# Mutating a nanobody against Cas2

The target is the CRISPR-associated endoribonuclease Cas2 from Gammaproteobacteria.

Target sequence: MSQYIICYDISCAKRLRKAAKILQGVAIRVQKSVYLLVASERELKKCWQQLVSIVSDSEDLLTCYCVPAHSPLQMFGANVLQEGLFWSGLVEPIKANNMA

Starting nanobody sequence: QVQLQESGGGLVQPGGSLRLSCAASGLIFDISRVGWFRQAPGKEREFVAMISYNGRRIDYADSVKGRFTISRDNGKNTVYLQMDSLKPEDTAVYYCAAAMTVTRDARNPNAYDSWGQGTQVTVSS

The site on Cas2 spans a helical face (E41, L44, K45, W48, Q49, V52), a loop (V55, D57, S58) and strand residues (Y4 and E59 through C66). The nanobody's CDR1 and CDR2 meet the helix, while CDR3 lies along the loop and strand.

All structures and outcomes here come from model predictions, not from experiments. Numbering is sequential along each chain and follows no antibody scheme. Each variant is built on, and compared with, the best design so far, called the parent.

## 1. L27T

Binder L27, in CDR1, rests against target E41. The binder with L27T is predicted to fall far short of the parent, which stays. No reliable bound structure emerges. Threonine is shorter and more polar, so the loop may need leucine's hydrophobic bulk.

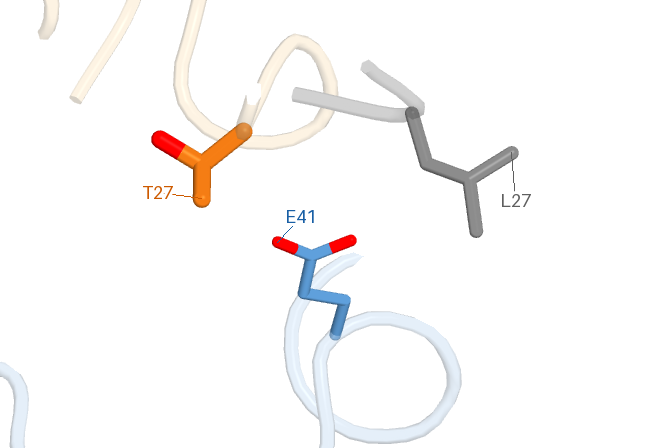
L27T, overlaid on the parent's pose near target E41, with the old side chain gray, the new one orange and target residues blue. Dashes in these pictures mark polar contacts in a single prediction; the text follows the consensus of the predictions, so the two can differ.

## 2. D30W

Binder D30, in CDR1, forms a salt bridge with target K45. D30W strongly destabilizes the modelled complex and is dropped. The variant has no convincing placement on Cas2. Tryptophan removes the charge that pairs with the lysine and adds a large ring, and either change could be responsible.

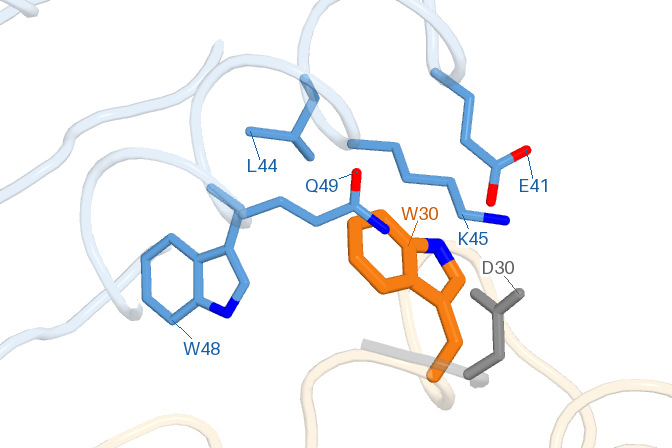
D30W with target E41, L44, K45, W48 and Q49.

## 3. R33Q

Binder R33, in CDR1, has no stable contact with Cas2. The R33Q form is predicted to grip the target more tightly and becomes the parent. Q33 has no stable contact either, so contacts do not explain the gain. Removing a positive charge may act indirectly on the binding loops.

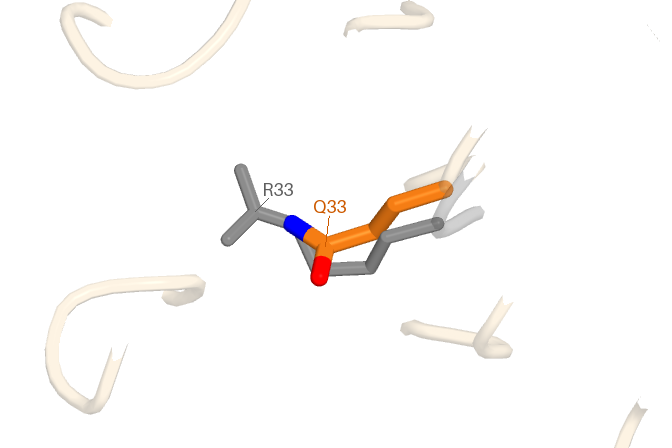
R33Q, with no target residue close enough to be drawn.

## 4. R104H

Binder R104, in CDR3, lies against target S58. With R104H, predicted binding stays about level, and the parent keeps arginine. H104 only grazes target D57, S58, E59 and D60. This polar, acidic patch appears to accept another polar side chain without close packing.

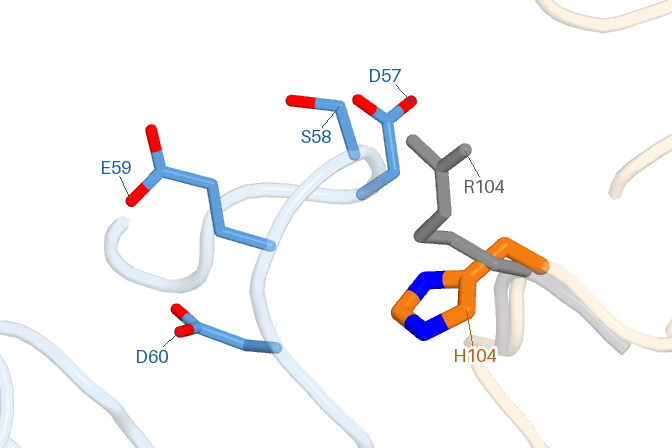
R104H with target D57, S58, E59 and D60.

## 5. L27F and D30Y

Binder L27 sits against target E41, and binder D30 pairs with target K45. Against the parent, the L27F/D30Y variant loses heavily on predicted affinity and is discarded. Its bound position is uncertain. As with D30W, an aromatic ring replaces the salt-bridging acid, but this pair cannot separate that effect from the effect of L27F.

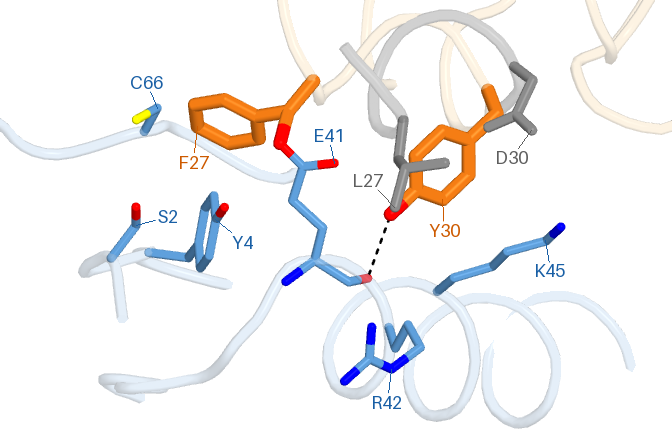
L27F and D30Y with nearby target residues, including Y4, E41 and K45.

## 6. M100V

Binder M100, in CDR3, contacts target L44, W48 and C64, and its backbone hydrogen-bonds to that of C64. M100V would be expected to leave binding essentially untouched, so methionine stays. V100 no longer reaches target L44 but retains the rest. The backbone pairing and nearby hydrophobic packing seem to matter more than side-chain length.

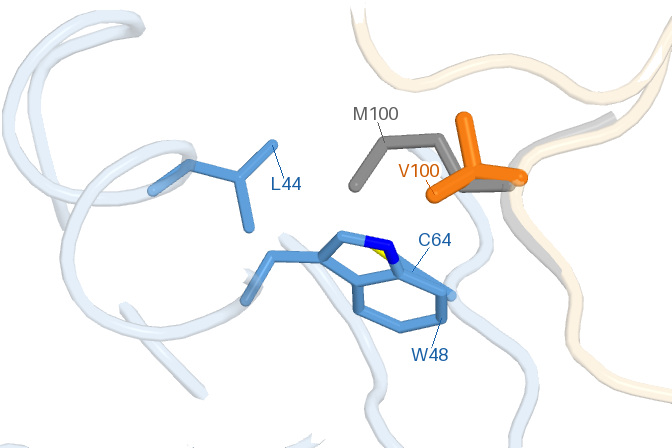
M100V with target L44, W48 and C64.

## 7. I28P

Binder I28, in CDR1, leans on target E41. The binder with I28P underperforms the parent in the prediction and is not kept. P28 still meets target E41, while binder M100 loses touch with target L44. M100V gave up that contact at no clear cost, so a likelier cause is that proline constrains the CDR1 backbone unfavorably.

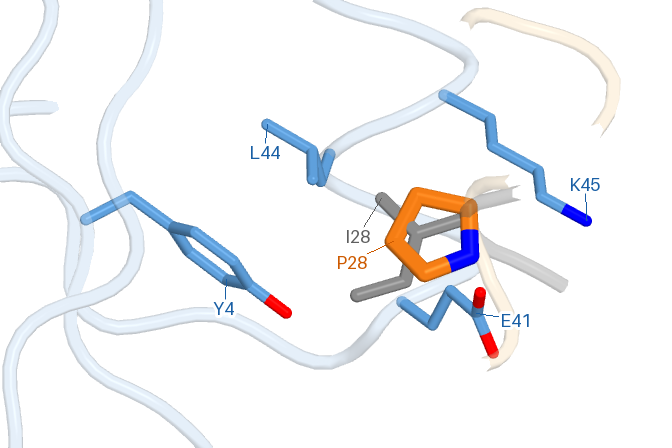
I28P with target Y4, E41, L44 and K45.

## 8. R104L

Binder R104 lies against target S58. R104L destabilizes the computed complex, and arginine stays. L104 also meets target S58, so the contact itself survives. Since histidine is tolerated here, the loss may come from placing a purely hydrophobic side chain beside an acidic patch.

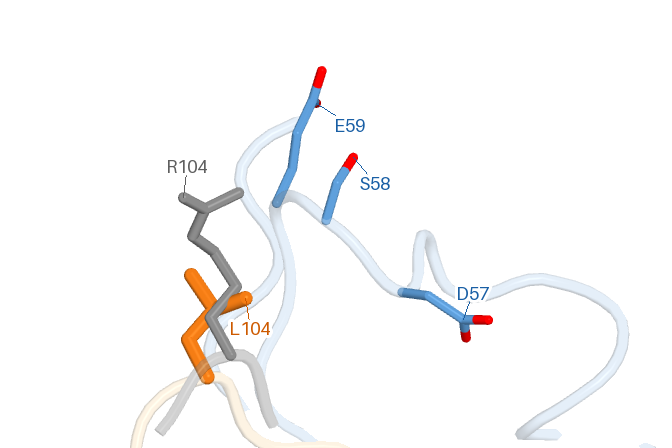
R104L with target D57, S58 and E59.

## 9. G26D and I28E

In CDR1, binder G26 just brushes target E41, and binder I28 packs against it. The G26D/I28E form is predicted to grip far less tightly and is set aside. No dependable pose is found. Both mutations put an acid near the target's glutamate, making repulsion plausible, although losing glycine's flexibility or isoleucine's bulk could also contribute.

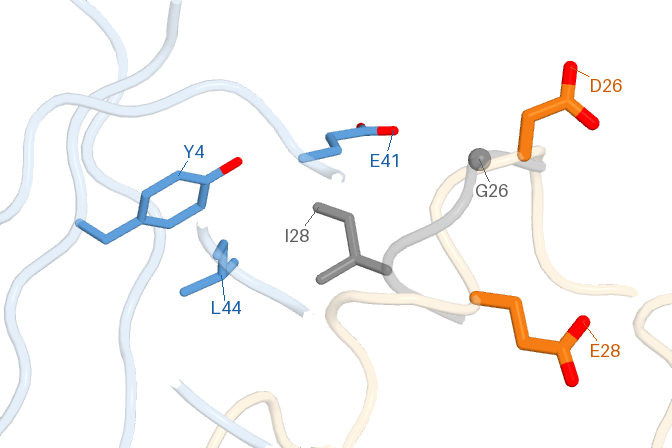
G26D and I28E, overlaid on the parent's pose, with target Y4, E41 and L44.

## 10. D30Y and Y53F

Binder D30 pairs with target K45, and binder Y53, in CDR2, rests on target V52. Given D30Y and Y53F, predicted binding drops sharply, and the parent stands. The complex cannot be modelled with confidence. Y53F removes only a hydroxyl, so the lost salt bridge or added bulk at position 30 is the stronger suspect, though neither mutation is isolated.

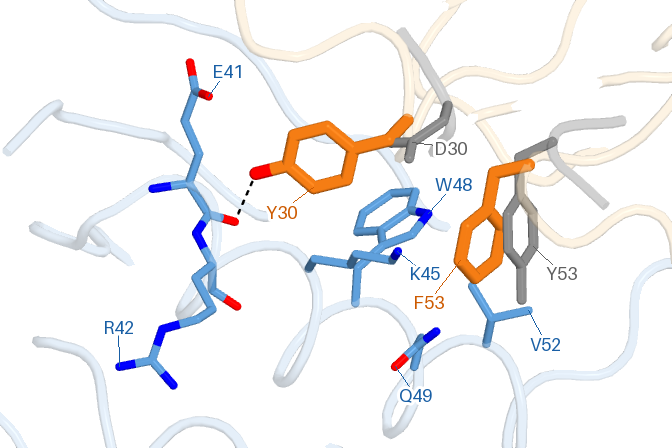
D30Y and Y53F with nearby target residues, including K45, W48 and V52.

## 11. V102F

Binder V102, in CDR3, nestles among target V52, V55, D57 and L62, and forms a backbone hydrogen bond with L62. Against the parent, V102F loses by a wide margin on predicted affinity and is dropped. F102 keeps the backbone bond and most neighbors but loses target V52, and binder R104 comes away from target S58. The ring is probably too large for this pocket and displaces the adjoining part of CDR3.

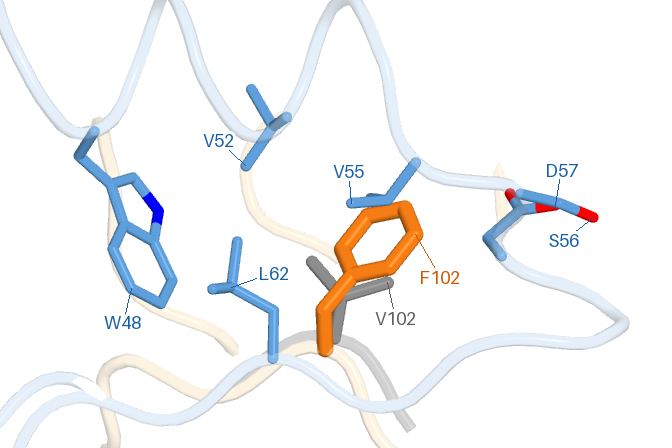
V102F with nearby target residues, including V52, V55, D57 and L62.

## 12. T101I and D113N

In CDR3, binder T101 lies against target T63 and hydrogen-bonds to it and to the backbone of target L62. Binder D113 grazes target C64 and Y65. With T101I and D113N, binding is expected to improve, and both enter the parent.

I101 gives up the hydrogen bonds and packs against target L61. N113 only brushes target Y65, and binder M100 loses target L44. The new hydrophobic contact may outweigh the polar ones, or removing the charge at 113 may help. The gain belongs to the pair.

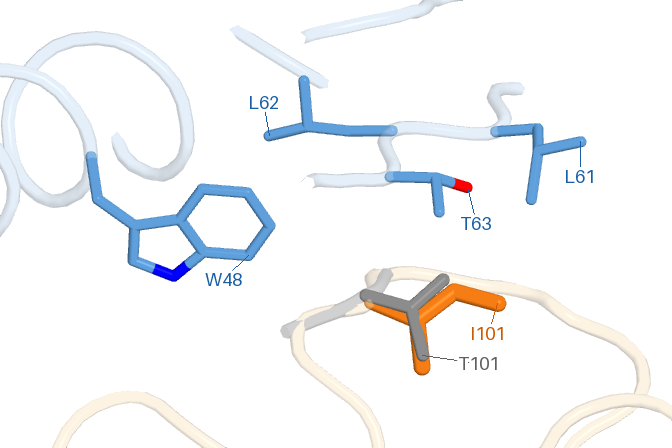
T101I with target W48, L61, L62 and T63.

## 13. L27N

In this parent, binder L27 packs against target E41 and hydrogen-bonds to it through the backbone. The binder with L27N is predicted to bind far more weakly than the parent and is discarded. It finds no trustworthy pose. Asparagine is near leucine in size but polar, which, together with L27T, suggests that hydrophobic character matters here.

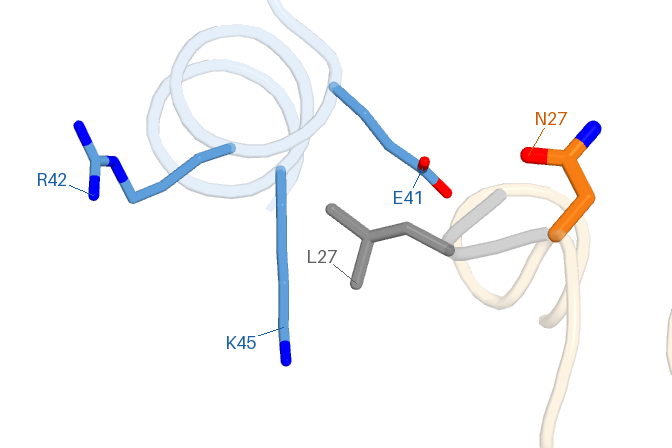
L27N with target E41, R42 and K45.

## 14. Y53T and N113G

Binder Y53 rests on target V52, and binder N113 brushes target Y65. Y53T with N113G leaves the modelled complex about as stable as before, and neither is carried forward. T53 hydrogen-bonds to target W48, G113 has no lasting contact, and binder I28 and M100 both gain contact with target L44. These gains may offset the loss of the tyrosine's packing.

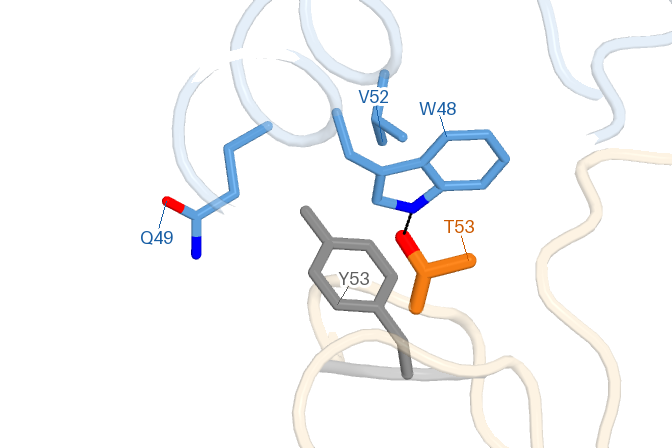
Y53T with target W48, Q49 and V52.

## 15. L27F

Binder L27 meets target E41 through packing and a backbone hydrogen bond. The L27F form is predicted to grip about as tightly as the parent, which keeps leucine. F27 still packs against target E41, without the hydrogen bond. A large hydrophobic residue seems sufficient. This points to D30Y as the problem in variant 5, although the parent has changed since then.

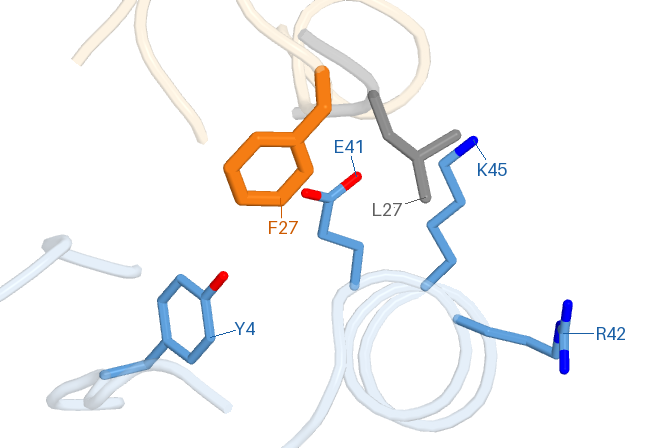
L27F with target Y4, E41, R42 and K45.

## 16. N113T

Binder N113 makes only glancing contact with target Y65. With N113T, computed binding stays roughly level, and asparagine remains. T113 packs against target Y65, but the closer contact brings no clear benefit. This position probably lies at a permissive edge of the interface.

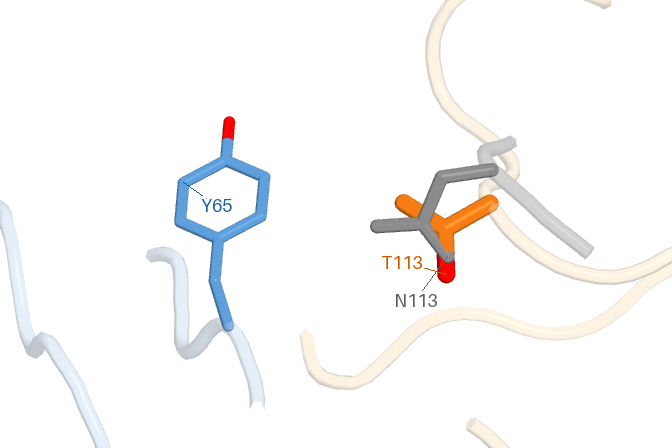
N113T with target Y65.

## 17. A106P

Binder A106, in CDR3, makes no persistent contact with Cas2. Against the parent, the A106P variant wins on predicted affinity and replaces it. P106 also stays off the target, but binder M100 gains contact with target Y65. Proline may stiffen CDR3 in a shape that suits the target strand.

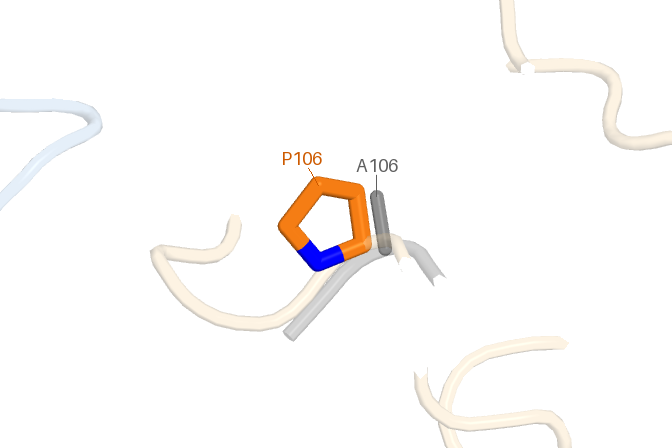
A106P, with no target residue close enough to be drawn.

## 18. L27D and I28A

In this parent, binder L27 has no stable target contact, while binder I28 packs against target Y4 and E41. L27D with I28A would be expected to compromise binding severely, so the parent stays. No credible bound structure results. Aspartate brings a negative charge near target E41, and alanine removes packing bulk. Either could be responsible, and leucine may also support CDR1's shape without touching Cas2.

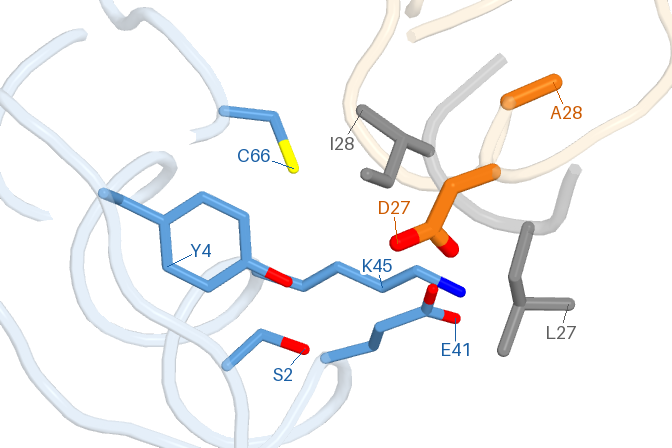
L27D and I28A, overlaid on the parent's pose, with nearby target residues including Y4, E41 and K45.

## The final design

The best design is variant 17, carrying R33Q, T101I, A106P and D113N. It is predicted to bind far better than the starting nanobody, with a confidently modelled interface.

Final sequence: QVQLQESGGGLVQPGGSLRLSCAASGLIFDISQVGWFRQAPGKEREFVAMISYNGRRIDYADSVKGRFTISRDNGKNTVYLQMDSLKPEDTAVYYCAAAMIVTRDPRNPNAYNSWGQGTQVTVSS

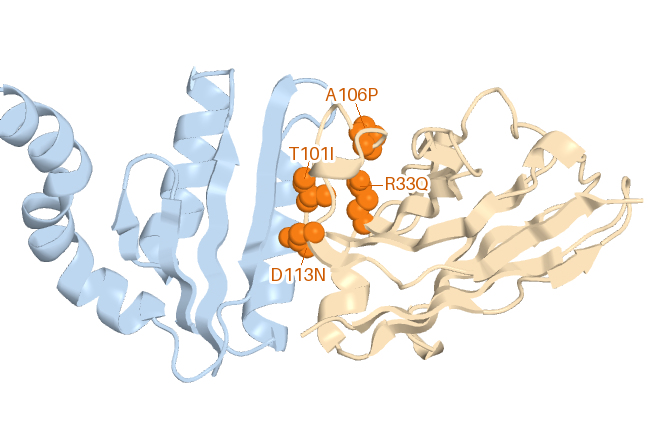
The final complex, with Cas2 pale blue, the nanobody pale orange and side chains that differ from the start as orange spheres.

## What Cas2 wants from a binder

Along the target strand, the predictions favor backbone pairing supported by hydrophobic side chains. Binder M100 and V102 hydrogen-bond to the backbones of target C64 and L62, and binder I101 covers target L61. Position 100 accepts methionine or valine, while 102 favors compact valine over phenylalanine. Beside target S58 and E59, binder position 104 favors arginine or histidine over leucine.

On the helix, the predictions favor an aspartate at binder position 30, opposite target K45, with isoleucine at 28 and a large hydrophobic residue at 27. Binder I31 packs against target L44, K45 and W48, and binder R57 forms a salt bridge with target D57, though neither binder position is varied here. Binder Y53 covers target W48 and V52, but positions 53 and 113 appear more forgiving. Away from direct contact, glutamine at binder position 33 and proline at 106 are both favored.

The predictions argue against small polar residues at binder position 27, proline at 28, added acids near target E41, aromatic replacements for binder D30 and extra bulk at binder position 102.